# Recognition of a universal stress protein by a nanobody

Target, a universal stress protein: MARSILVAHDDSSHAQAALEYALETFPDARIVLFHAIDPFAVTADESELPPLTESWLEEQRADAAELFEEAREAVVDEDVTIETDTAVGSPPQTILGYVEDSEIDQIVLGGRGRSAGPSSEFRLGSTAELVVRRANVPVIVVR

Starting nanobody (VHH): QVQLQESGGGLVQAGGSLRLSCAASGNTYRYNVMGWYRQAPGKEREFVAAINDGGRTYYADSVKGRFTISRDNAKNTVYLQMNSLKPEDTAVYYCASELGAYWGQGTQVTVSS

A model of the two together, with the target as the first chain:
């Protein structure tokens, strides 16, 4: 039975490297490319949240679909199948919850996210750190 | 699959209180952000309140200070405590997960003057 692998994607170069690694390393696997939509993330001012309307969510989903399409177009091997999914919530919580409720055998994600600081190249991003600490399946962090 | 079931609606006089409940079952990763929306006759459905799995809350300006959203993660249940109700609060109230990706059937709240 083919392995099912969740690849977390946050629109960063590390996220695309994670996808490419998973495809190269597990060519027969079912790949789920996953993106978290977090309405409570700090995007501008910490005291200001998006309007949380249905139209805002539809826009976020359209943005995610565009990210997924760009990720697929960057993949050279057209014979691979990449499933996509989103969930609403913080990235580590949505990733961990998805794995618990789905038949995911392994997680692949980038070691640093979009907001990686100027500090040490040895630091994991907060999503990777939490997922590594909490996941009940193997986790590959792609640097 | 997500299933959401609201309860607690009804008829109440202005100034009164009601507590709505929403029981969720099915895919738990869809419950990280839960909320309430409402739709008055002839109007678009509007946001009321949301809560994430860590307990952070957000309210529409029209209900701040009067409504309180809360959750019990052990029971997968979200609550909306509605105090100081006004006739303008009359609507069908919908529980939602993921900001409206999944809806309950709605519960009627009617506030009489």
């Amino acid at each position: 039975m083919a392995r099912s692998i969740l690849v977390a994607h946050d629109d960063s170069s590390h996220a695309q490297a994670a996808l490419e690694y998973a495809l190269e390393t597990f060519p027969d696997a079912r790949i789920v490319l996953f993106h978290a939509i977090d309405p409570f993330a700090v995007t501008a001012d910490e005291s200001e949240l998006p309007p949380l309307t249905e139209s805002w969510l539809e826009e976020q989903r359209a943005d995610a679909a565009e990210l997924f399409e760009e990720a697929r177009e960057a993949v050279v091997d057209e014979d691979v199948t990449i499933e996509t999914d989103t969930a609403v919530g913080s990235p580590p919580q949505t990733i961990l919850g998805y794995v618990e409720d789905s038949e995911i055998d392994q997680i692949v994600l980038g070691g640093r996210g979009r907001s990686a600081g100027p500090s040490s190249e040895f630091r994991l991003g907060s999503t990777a750190e939490l997922v590594v600490r909490r996941a009940n399946v193997p986790v590959i962090v792609v640097r | 699959q997500v299933q959401l079931q609201e309860s607690g609606g009804g008829l109440v006089q202005a100034g009164g209180s009601l507590r709505l409940s929403c029981a969720a079952s099915g895919n738990t990763y869809r419950y990280n952000v839960m909320g309430w929306y409402r739709q008055a006759p002839g109007k678009e459905r509007e946001f009321v309140a949301a809560i994430n799995d860590g307990g952070r809350t957000y309210y529409a300006d029209s209900v701040k200070g009067r409504f309180t959203i809360s959750r019990d993660n052990a029971k997968n249940t979200v609550y909306l405590q509605m105090n100081s109700l006004k006739p303008e609060d009359t609507a069908v109230y919908y529980c939602a997960s993921e900001l409206g990706a999944y809806w309950g059937q709605g519960t009627q709240v009617t506030v009489s003057s």

Residues are numbered sequentially along each chain, not by an antibody convention. All structures and binding outcomes here were predicted by computation, and none was measured in an assay.

The site on the target combined a hydrophobic patch (loop residues Pro39, Phe40 and Leu52, with helical Trp56 and Leu57), a strand from Asp85 to Val88, and a helical stretch from Gln93 to Asp101. The nanobody's CDR1 lay against that helix and the strand, CDR2 gathered around the target's Phe40, and CDR3 spanned the strand and the patch.

## CDR1 and the edge of CDR2

Applied to this binder, Y29R was predicted to be neutral for binding. In CDR1, Tyr29 had rested against the target's Ala87, Gly97, Tyr98 and Asp101. Arginine retained the packing on Gly97 and Tyr98 and the backbone hydrogen bond to Asp101, suggesting that its long side chain could partly stand in for the ring. The starting design remained the incumbent, the best design so far and the parent of the next variant.

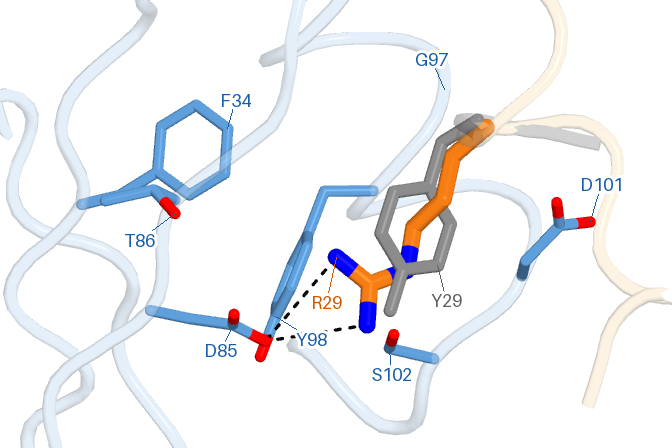
Y29R near target Gly97, Tyr98 and Asp101, with the old side chain gray, the new one orange and target residues blue. Here and below, any dashes link polar atoms that lie close in one sampled model; a bond that most other predictions lack is treated as absent in the text.

In terms of binding, I51T presumably left the nanobody on par with the incumbent, and it was not kept. Ile51 of CDR2 only grazed the target's Phe40, as did the smaller, polar threonine, so there was probably little packing to lose.

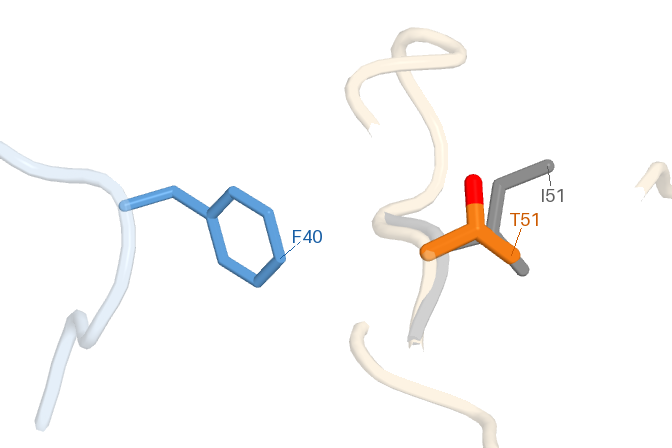
I51T beside target Phe40.

I51M was likely neutral relative to the incumbent, which stayed in place. Although longer and more flexible than isoleucine, methionine made the same marginal contact with the target's Phe40.

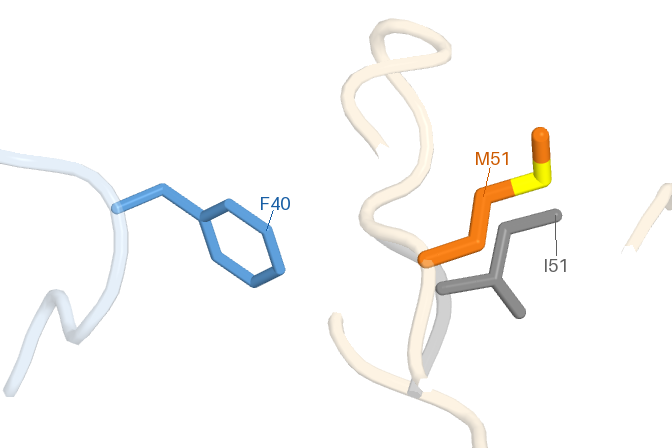
I51M beside target Phe40.

## Packing by CDR3 and CDR1

L99W was predicted to be detrimental to binding and was set aside. Leu99 of CDR3 had nestled among the target's Pro39, Leu52, Trp56 and Leu57. Tryptophan kept Pro39 and Leu52 but exchanged the helical residues for Phe40, Leu49 and Val88, and the nanobody shifted. Binder Asn32 and Phe47 gained packing on target Gln93 and Leu49, respectively, while binder Val33 lost its hold on target Pro39, Phe40 and Val88. The indole was probably too bulky for the space leucine had filled.

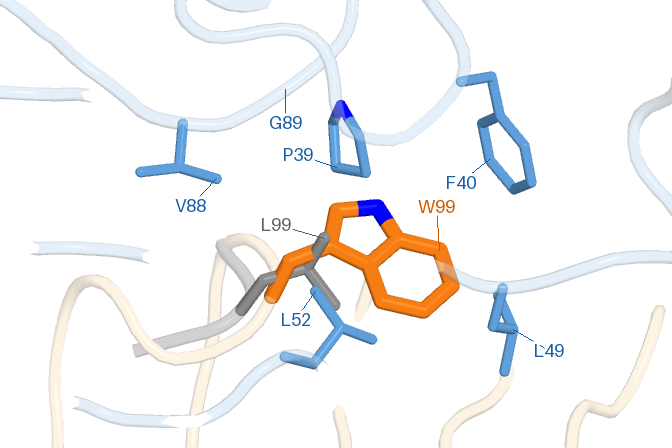
L99W among target Pro39, Phe40, Leu49, Leu52 and Val88, with the previous binder laid onto the new pose.

For binding, Y29F presumably made the variant a match for the incumbent, and tyrosine stayed. Phenylalanine reproduced the packing on the target's Ala87, Gly97, Tyr98 and Asp101, though the backbone hydrogen bond to Asp101 disappeared. Neither that bond nor the tyrosine hydroxyl seemed essential.

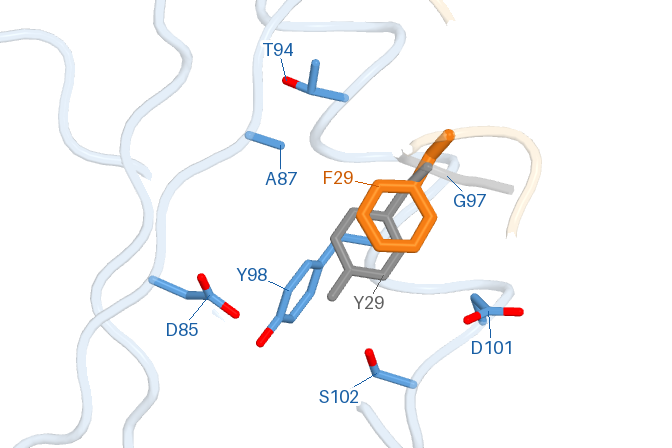
Y29F with target Ala87, Gly97, Tyr98 and Asp101.

L99D was likely, relative to the incumbent, severely detrimental to binding, and it was discarded. The variant could not be placed on the target with confidence, so its contacts were unknown. A plausible cause was the cost of stripping water from a short, charged side chain where leucine had met the target's nonpolar Pro39, Leu52, Trp56 and Leu57.

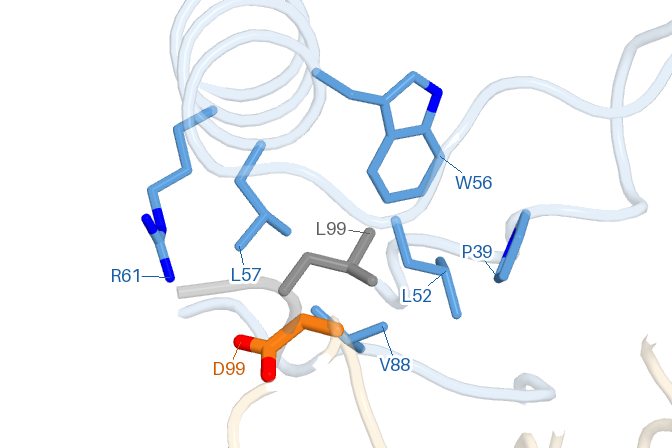
L99D with target Pro39, Leu52, Trp56 and Leu57.

## Around the target's loops

Applied to this binder, Y58G was predicted to benefit binding, and the variant became the incumbent. Tyr58 of CDR2 had lain against the target's Phe40, Leu49 and Leu52, which glycine scarcely reached. The contacts did not explain the gain, although relief of crowding or greater backbone freedom might have contributed.

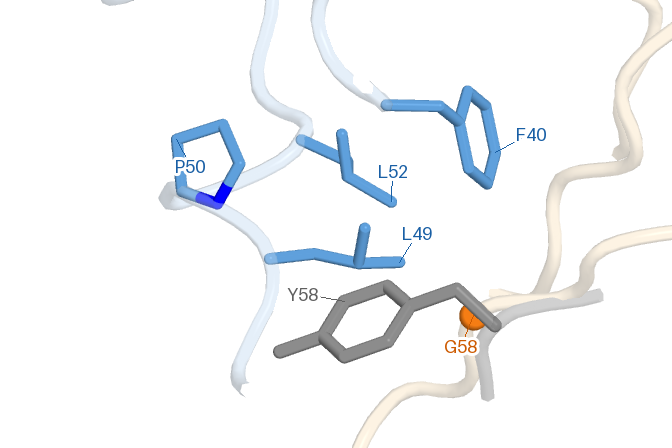
Y58G near target Phe40, Leu49 and Leu52.

In terms of binding, R56L presumably left the nanobody level with the new incumbent, and it was not adopted. Arg56 of CDR2 had both leaned on the target's Phe40 and hydrogen-bonded to its backbone. Leucine preserved only the packing, so either the bond was worth little or the nonpolar contact made up for it.

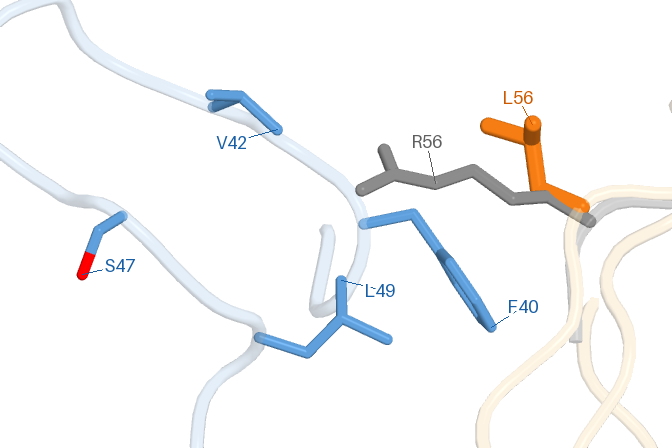
R56L near target Phe40, Val42 and Leu49.

L99S was likely detrimental to binding relative to the incumbent, so leucine was retained. Serine still met the target's Leu52 and Trp56 but no longer Pro39 or Leu57, and binder Tyr29 lost its backbone hydrogen bond to target Asp101. A small polar residue apparently left the hydrophobic patch underfilled.

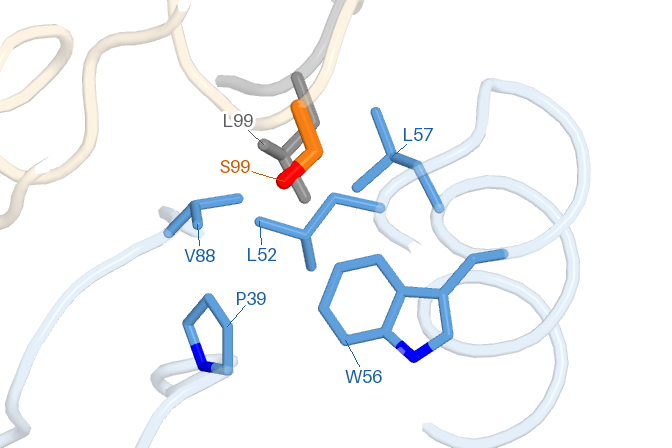
L99S with target Pro39, Leu52, Trp56 and Leu57.

## Along the helix and strand

T28S was predicted to be beneficial for binding, and it joined Y58G in the incumbent. Serine, which lacks threonine's methyl group, made the same backbone and side-chain hydrogen bonds from CDR1 to the target's Asp101. Elsewhere, binder Tyr29 lost its packing on target Ala87 and its backbone bond to Asp101, and binder Val33 parted from target Pro39. These changes offered no clear reason for the improvement.

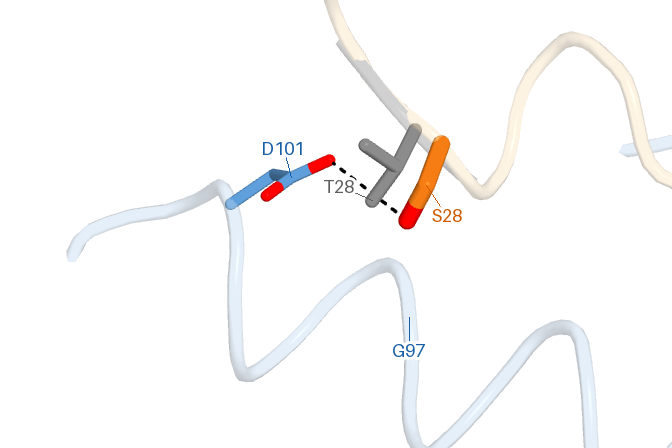
T28S beside target Gly97 and Asp101.

In terms of binding, E98I presumably made the nanobody far inferior to the incumbent, and it was dropped. Glu98 of CDR3 had pressed against the target's Val88 and hydrogen-bonded to its backbone. No reliable arrangement of the complex emerged with isoleucine. Its branched hydrocarbon side chain cannot form hydrogen bonds, so a polar anchor on the strand may have been lost.

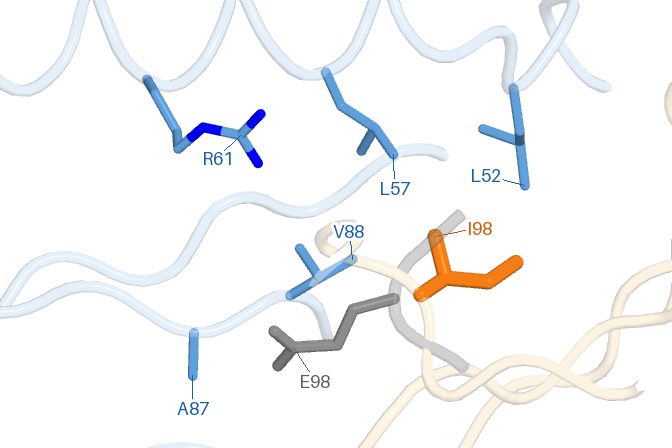
E98I with target Arg61, Ala87 and Val88.

N32L was likely, relative to the incumbent, beneficial for binding, and it was carried forward. Asn32 of CDR1 had merely brushed the target's Val88, Gly89, Gln93 and Thr94, whereas leucine settled against Gln93 and Thr94. Binder Tyr29 and Glu98 regained packing on target Ala87, and framework Arg45 recovered its salt bridge to target Glu54, while binder Asp53 loosened from Gln93. Leucine probably suited the carbon-rich parts of these polar helix residues better than an amide had.

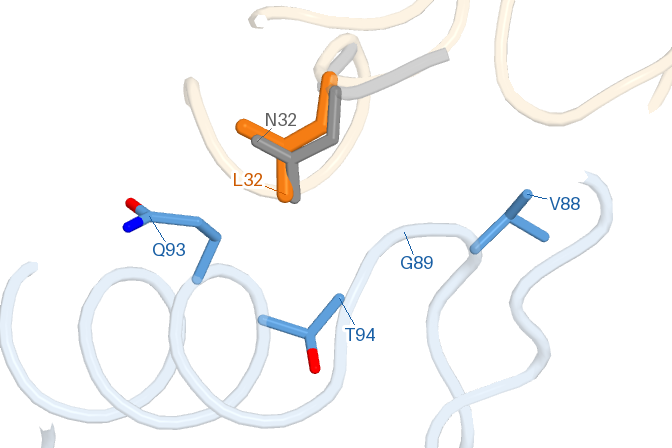
N32L with target Val88, Gly89, Gln93 and Thr94.

## The CDR2 margin and the CDR1 face

Applied to this updated binder, I51M was again predicted to be neutral and was not kept. Both side chains only skimmed the target's Phe40, as they had in the starting background.

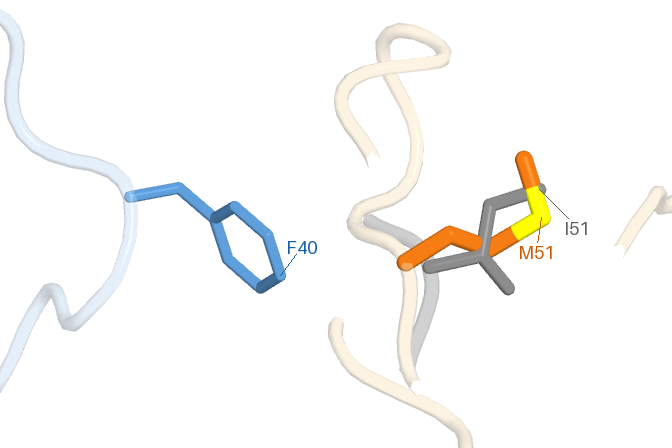
I51M and the neighbouring target residue Phe40.

For binding, D53I presumably put the variant on par with the incumbent, which was retained. Asp53 of CDR2 by then lay at the fringe of the target's Gln93, and isoleucine engaged it no further. With so little contact, exchanging charge for hydrocarbon seemed to matter little.

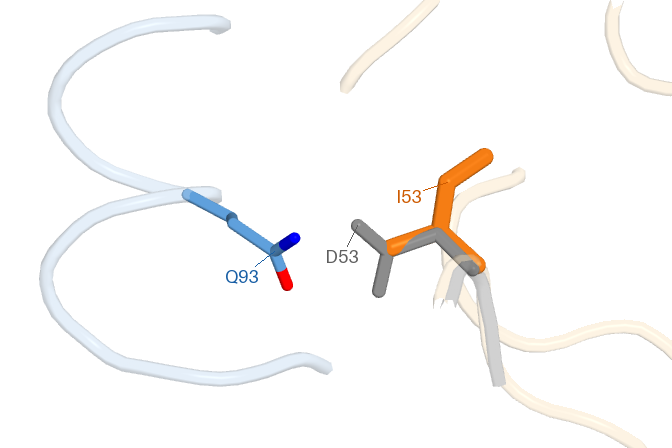
D53I beside target Gln93.

Y29V was likely very detrimental to binding relative to the incumbent and was rejected. Tyr29 had covered the target's Ala87, Gly97, Tyr98 and Asp101, but valine found no lasting partner. Binder Ser28 lost its backbone hydrogen bond to target Asp101. Binder Arg30 gave up its salt bridge to target Asp85 and its bond to the Thr86 backbone, pairing instead with target Glu100, while binder Tyr31 came against target Gln93 and Gly97. Unlike arginine and phenylalanine, which had been tolerated in the starting design, the short, branched valine probably could not reach the helix and hold CDR1 in register.

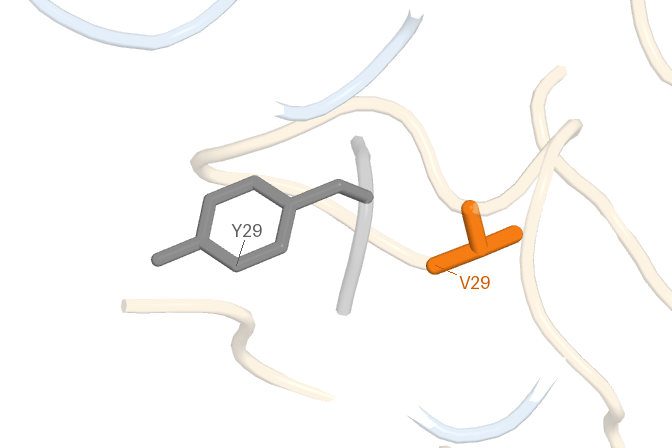
Y29V, with the previous binder laid onto the new pose.

## The assembled interface

The best design overall, T28S/N32L/Y58G, was predicted to bind far better than the starting nanobody, and its interface was modelled with confidence.

Final sequence: QVQLQESGGGLVQAGGSLRLSCAASGNSYRYLVMGWYRQAPGKEREFVAAINDGGRTGYADSVKGRFTISRDNAKNTVYLQMNSLKPEDTAVYYCASELGAYWGQGTQVTVSS

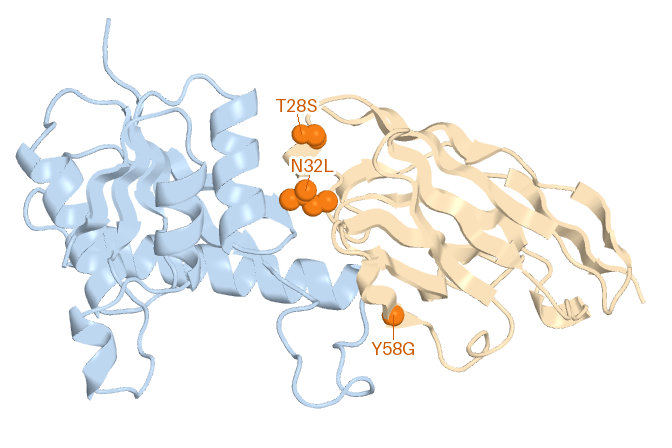
The whole final complex, with the target pale blue, the binder pale orange and the side chains changed by T28S/N32L/Y58G as orange spheres.

## What the target asked of a binder

The predictions favored an interface carried by binder positions 29, 98 and 99. Position 29 called for a long or aromatic side chain against the target's Gly97 and Tyr98. At position 98, glutamate, hydrogen-bonded to the backbone of target Val88, was strongly preferred to isoleucine. Position 99 was best served by a medium-sized aliphatic residue, leucine, in the hydrophobic patch.

Around these anchors, modelled binding improved with leucine at binder position 32, against target Gln93 and Thr94, and, for less evident reasons, with serine at 28 and glycine at 58. Binder positions 51, 53 and 56 were indifferent to the substitutions tried. The choices to avoid, according to the predictions, were a short branched residue at 29, a hydrocarbon replacement for the glutamate at 98, and a bulky, charged or small polar residue at 99.